# Single substitutions in a nanobody directed at phosphopantetheine adenylyltransferase

The target was phosphopantetheine adenylyltransferase from Brochothrix: MSTAVYAGSFDPLTNGHLEIVERASRLFDCVYVVIMVNQAKQTLFSLDERLNHLTQAFANDTSVIVTHSEGLAVDFARTVKADSFVRGIRNTTDYNYEWPIATMNAELAPEIETVFLMARPQHEVISSSIVKEIARYGRSVQQFVPDFVAIDVAQKFGQG

The starting binder was a nanobody (VHH): EVQLVESGGGLVQPGGSLRLSCAASGFTVSYYVMSWVRQAPGKGLEWIGRISLLAFTKYNPSLQSLVTISRDNSKNTLYLQMNSLRAEDTATYYCARHTYIGGEPKSYWGQGTTVTVSS

The site comprised helical target residues from N15 to R26 and from N52 to A57, an adjoining loop bearing A59, N60, D61 and S63, and nearby V64, H123, P146, D147 and F148. Both chains are numbered sequentially, without an antibody numbering scheme.

All structures and outcomes described here were computed, and none was measured. Each variant made one substitution in the incumbent, the best design up to that point, and was compared with it.

## Y31G

Y31, in the binder's CDR1, rested against target D147. Replacing it with glycine was predicted to be beneficial, and the variant became the incumbent. G31 only grazed target D147 and F148, while binder L53 gained packing against target L18. Removing the ring may have let the neighboring CDR2 settle more closely.

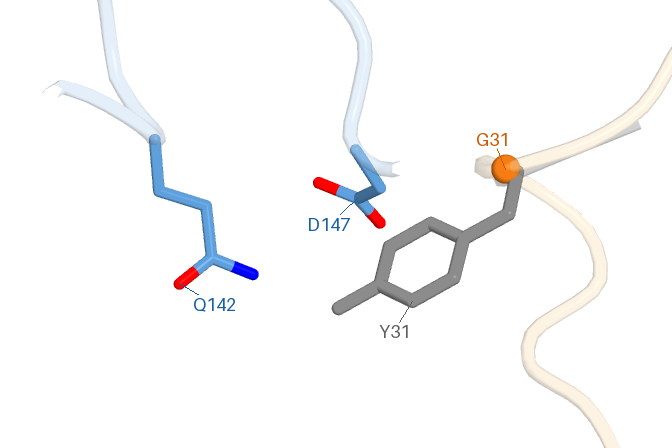
Y31G near target Q142 and D147, with the old side chain in gray, the new residue in orange and target residues in blue. Dashes in these pictures mark polar contacts in a single prediction; the text counts only contacts that most of the models share.

## S52I

Isoleucine replaced binder S52, a CDR2 residue in light contact with target E22. The variant came out far behind in the prediction, so serine stayed. No reliable binding pose emerged. A branched hydrocarbon probably crowded the E22 carboxylate while offering it no hydrogen bond.

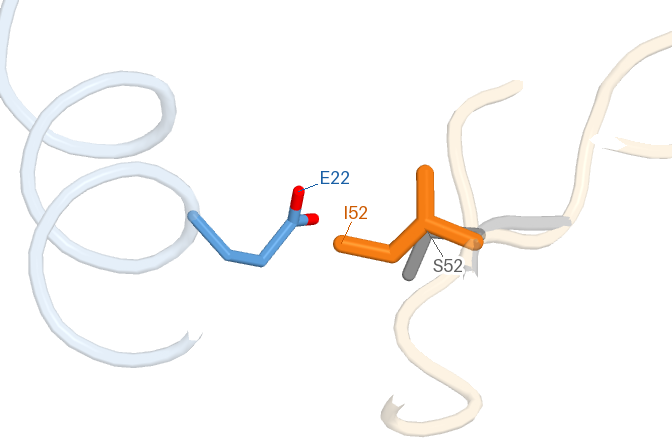
S52I beside target E22.

## H98N

Binder H98, in CDR3, lay against target N60 and hydrogen-bonded to it. Its substitution by asparagine was strongly disfavored by the calculation and was not kept. N98 made both kinds of contact with N60 as well, so the contacts did not explain the loss.

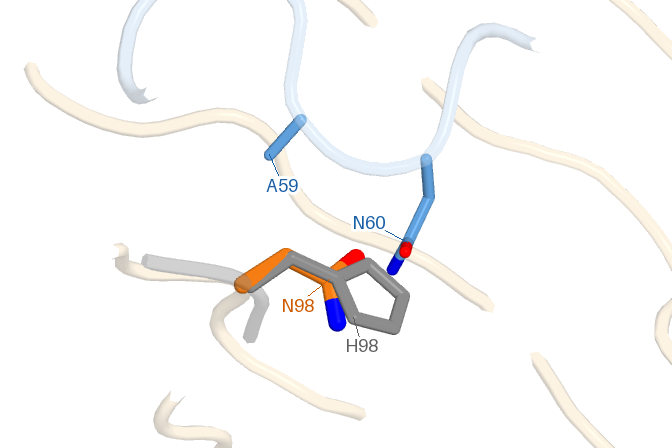
H98N with target A59 and N60.

## K58N

K58, in the binder's CDR2, formed a salt bridge with target D61, packed against it, and hydrogen-bonded to target S25 and S63. With asparagine here, the nanobody was a far poorer predicted binder, and the incumbent stood. The complex could not be modelled with confidence. Being short and neutral, asparagine presumably could neither reach the same partners nor complement the charge of D61.

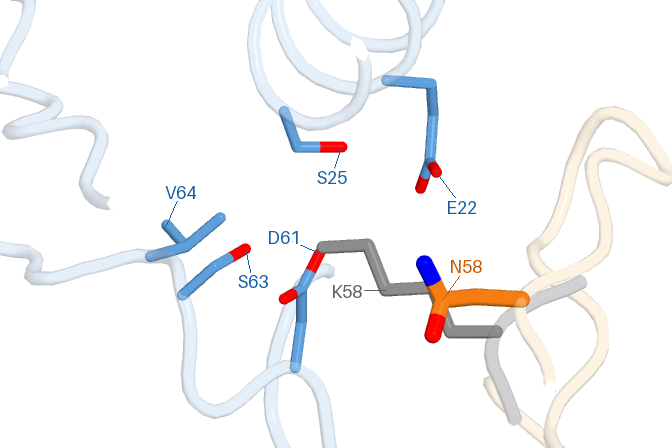
K58N among target E22, S25, D61, S63 and V64.

## R50D

This substitution reversed the charge of binder R50, a CDR2 residue that formed salt bridges with target E22 and D61. It was predicted to be highly deleterious and was discarded. The binder's placement became uncertain, plausibly because aspartate would repel the carboxylates that arginine had linked.

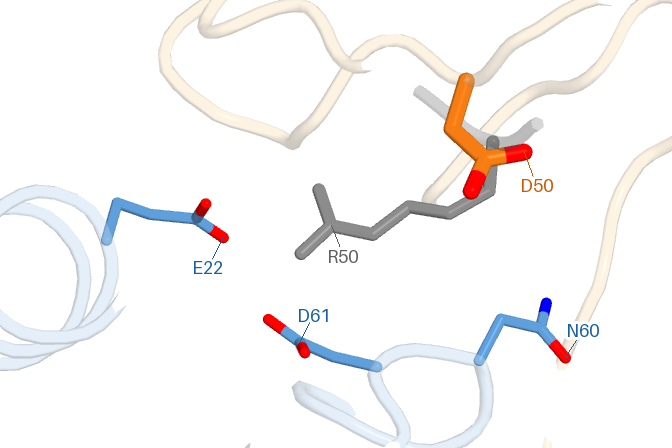
R50D with target E22, N60 and D61.

## F56A

The ring of binder F56, in CDR2, lay across E19, E22 and R26 on a target helix. Truncation to alanine was far inferior by the score, and phenylalanine was retained. No dependable pose was obtained. Long charged side chains offer their methylene groups as a packing surface, which a methyl group was probably too small to cover.

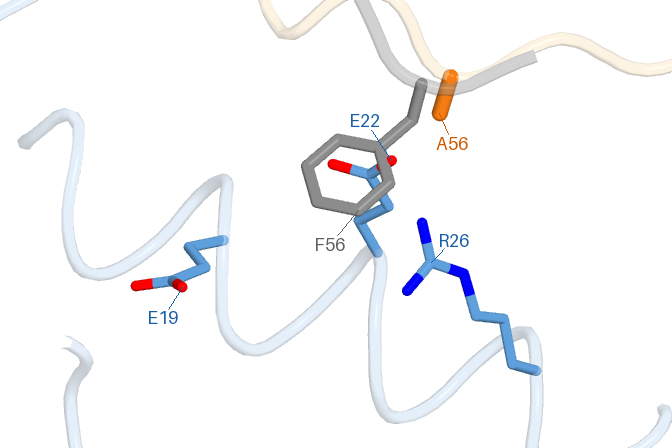
F56A alongside target E19, E22 and R26.

## V33P

Binder V33, in CDR1, packed against target A59 and was exchanged for proline. The variant came out ahead in the prediction, and V33P joined Y31G in the incumbent.

P33 made only glancing contact with target Q56, A57 and A59. Elsewhere, binder H98 gained packing against A59 and binder Y100 gained a backbone hydrogen bond to Q56, although binder K58 lost its packing against target D61. The benefit may therefore have been indirect, with a compact, rigid residue helping to seat CDR3.

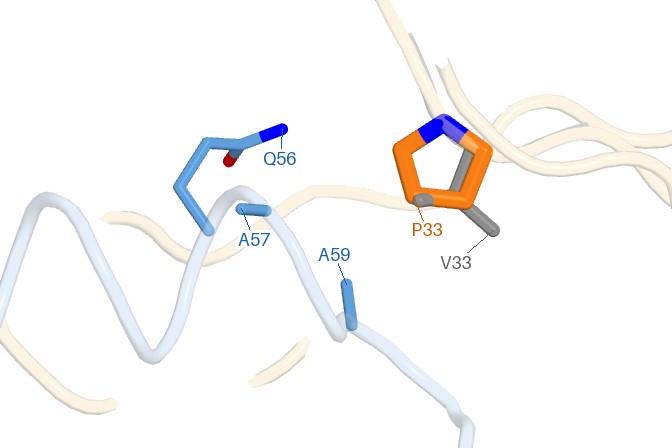
V33P with target Q56, A57 and A59.

## P33T

Threonine replaced binder P33, which had brushed target Q56, A57 and A59. The calculation strongly disfavored this variant, leaving proline in place. T33 lightly touched A57 and A59, and binder S52 gained a hydrogen bond to target E22, but packing was lost between binder L53 and A57 and between binder H98 and A59. A polar, less constrained residue may have supported this nonpolar patch less well.

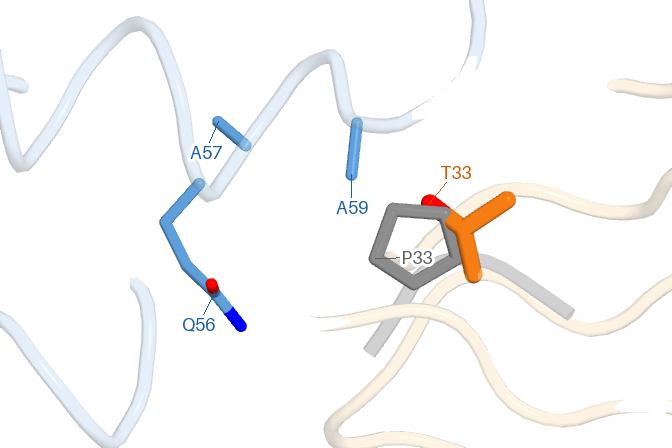
P33T near target Q56, A57 and A59.

## L54R

Binder L54, in CDR2, nestled against target N15, L18 and E19. Arginine at this position gave a much poorer predicted binder and was not carried forward. The prediction yielded no trustworthy arrangement of the chains. Although E19 offered an opposite charge, the surface around L18 seemed better suited to a compact hydrophobic side chain.

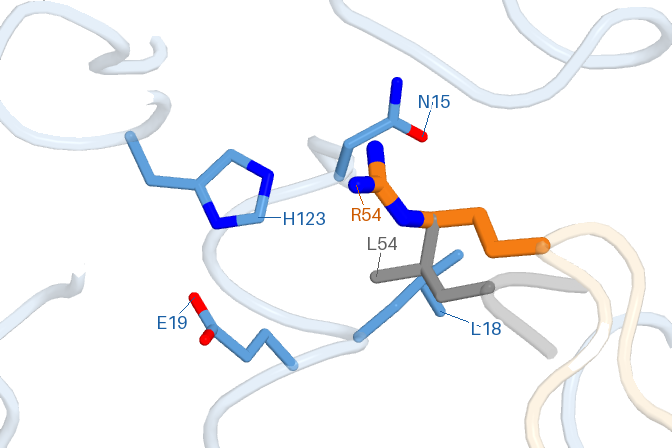
L54R among target N15, L18, E19 and H123.

## S52L

Leucine was substituted for binder S52, which had just reached target E22. By the score, the variant was far inferior, and the incumbent was unchanged. As with isoleucine, the pose was unresolved, suggesting that nonpolar bulk was the difficulty, wherever the side chain branched.

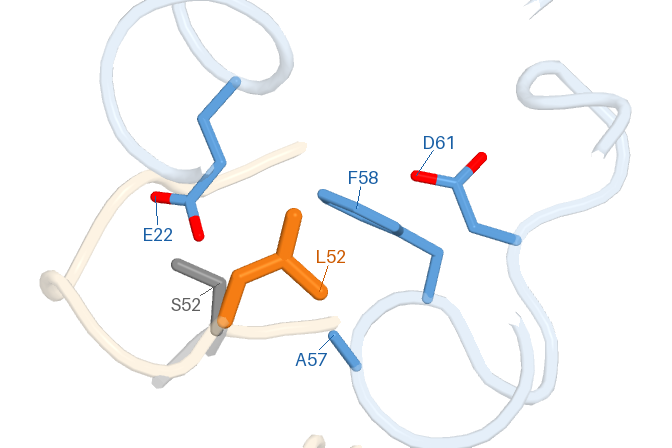
S52L with target E22, A57, F58 and D61.

## K58Q

In the incumbent, binder K58 held a salt bridge to target D61 and a hydrogen bond to target S63. Changing it to glutamine was predicted to be severely deleterious, so lysine remained. No binding mode could be assigned with confidence. That the longer amide also failed pointed to a need for positive charge, perhaps together with lysine's reach.

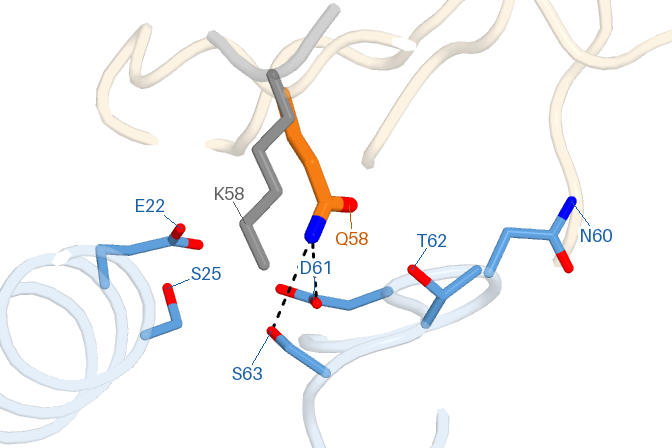
K58Q among target E22, S25, N60, D61, T62 and S63.

## P105I

Binder P105, in CDR3, had no persistent contact with the target. Its replacement by isoleucine was favored by the calculation, and the new incumbent carried it alongside Y31G and V33P.

I105 packed against target A59. Binder H98 gained a backbone hydrogen bond to target Q56, while binder T99 lost its hydrogen bond to that residue. Binder Y100 traded packing against target A59 for target N52, and binder K58 again lay against target D61. Isoleucine probably helped by covering the A59 methyl group, though the surrounding rearrangement may also have contributed.

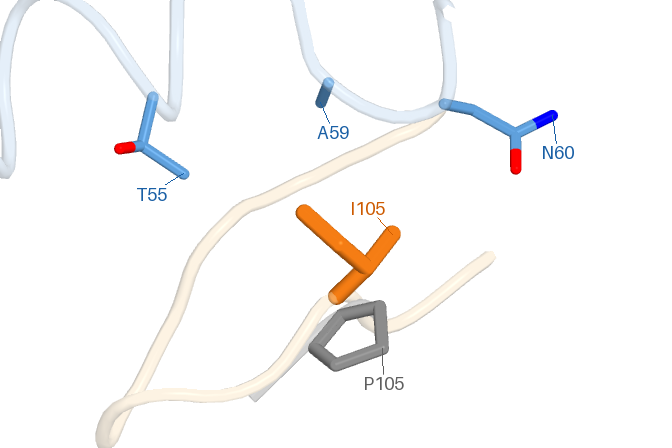
P105I near target T55, A59 and N60.

## T99V

Binder T99, in CDR3, now only skimmed target Q56 and A59. Substitution by the similarly shaped valine was predicted to be roughly neutral, and the incumbent kept threonine. V99 made marginal contact with Q56, suggesting that the hydroxyl contributed little in this background.

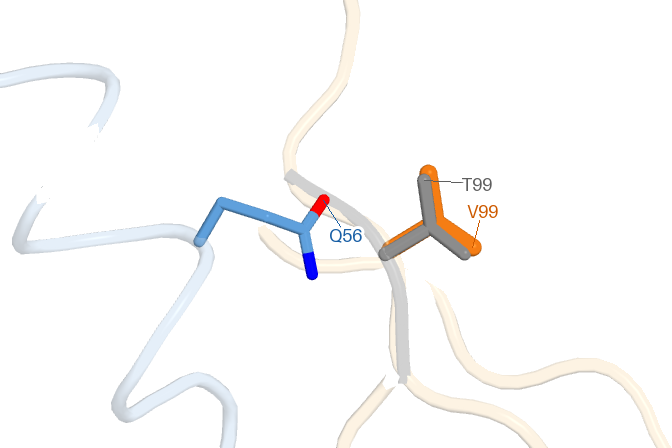
T99V beside target Q56.

## F56D

Aspartate replaced binder F56, whose ring by then covered target E19, E22, R23 and R26. The variant fell far behind in the prediction and was set aside. It had no well-defined pose. As with alanine, loss of the broad packing surface was the likely cause, and repulsion from the glutamates may have offset any attraction to the arginines.

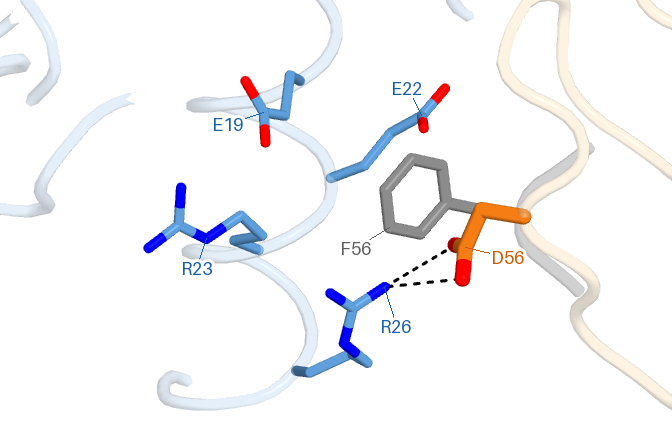
F56D alongside target E19, E22, R23 and R26.

## P33F

Binder P33, in slight contact with target Q56, A57 and A59, was changed to phenylalanine. The result was a far poorer predicted binder, and proline was retained. The nanobody could not be placed reliably, perhaps because the large ring did not fit where the chains approached closely.

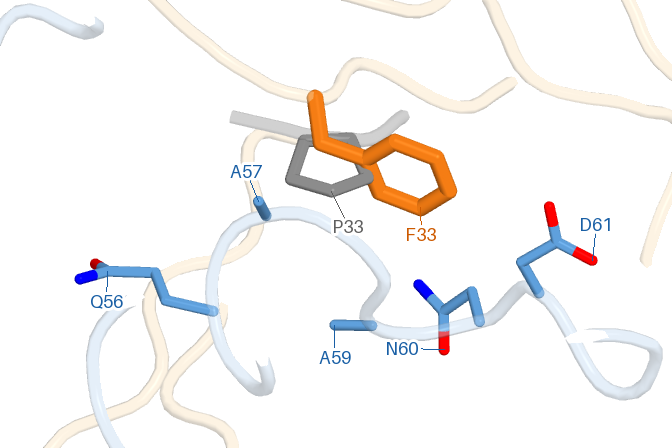
P33F with target Q56, A57, A59, N60 and D61.

## Y31G, V33P and P105I together

The best design overall combined these three substitutions and was far superior to the start by the score: EVQLVESGGGLVQPGGSLRLSCAASGFTVSGYPMSWVRQAPGKGLEWIGRISLLAFTKYNPSLQSLVTISRDNSKNTLYLQMNSLRAEDTATYYCARHTYIGGEIKSYWGQGTTVTVSS

Its interface was predicted with confidence.

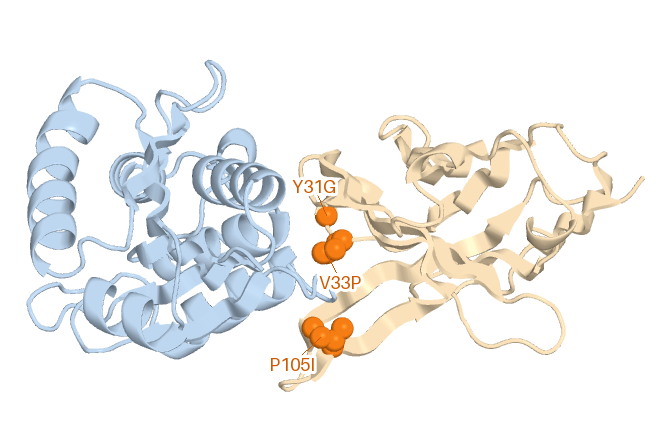
The whole final complex, with the target in pale blue, the binder in pale orange and side chains that differ from the start as orange spheres.

The predictions favored a CDR2 that combined charge with hydrophobic packing. Binder R50 supplied a positive charge to target E22 and D61, and binder K58 to D61, while the small, polar binder S52 hydrogen-bonded to E22. An aliphatic L54 and an aromatic F56 on the binder covered the target helix from N15 to R26. Binder L53, which was never varied, contacted target L18, A57, P146 and F148.

Around target Q56, A59 and N60, the calculation preferred histidine at binder position 98, proline at 33 and a hydrophobic isoleucine at 105, with further packing from the unvaried binder Y32 and Y100. Glycine was preferred to tyrosine at binder position 31, and position 99 accepted either threonine or valine. The binder changes to avoid, according to the predictions, were charge reversal at 50, neutral amides at 58, nonpolar bulk at 52, arginine at 54, loss of the ring at 56, asparagine at 98, and threonine or phenylalanine at 33.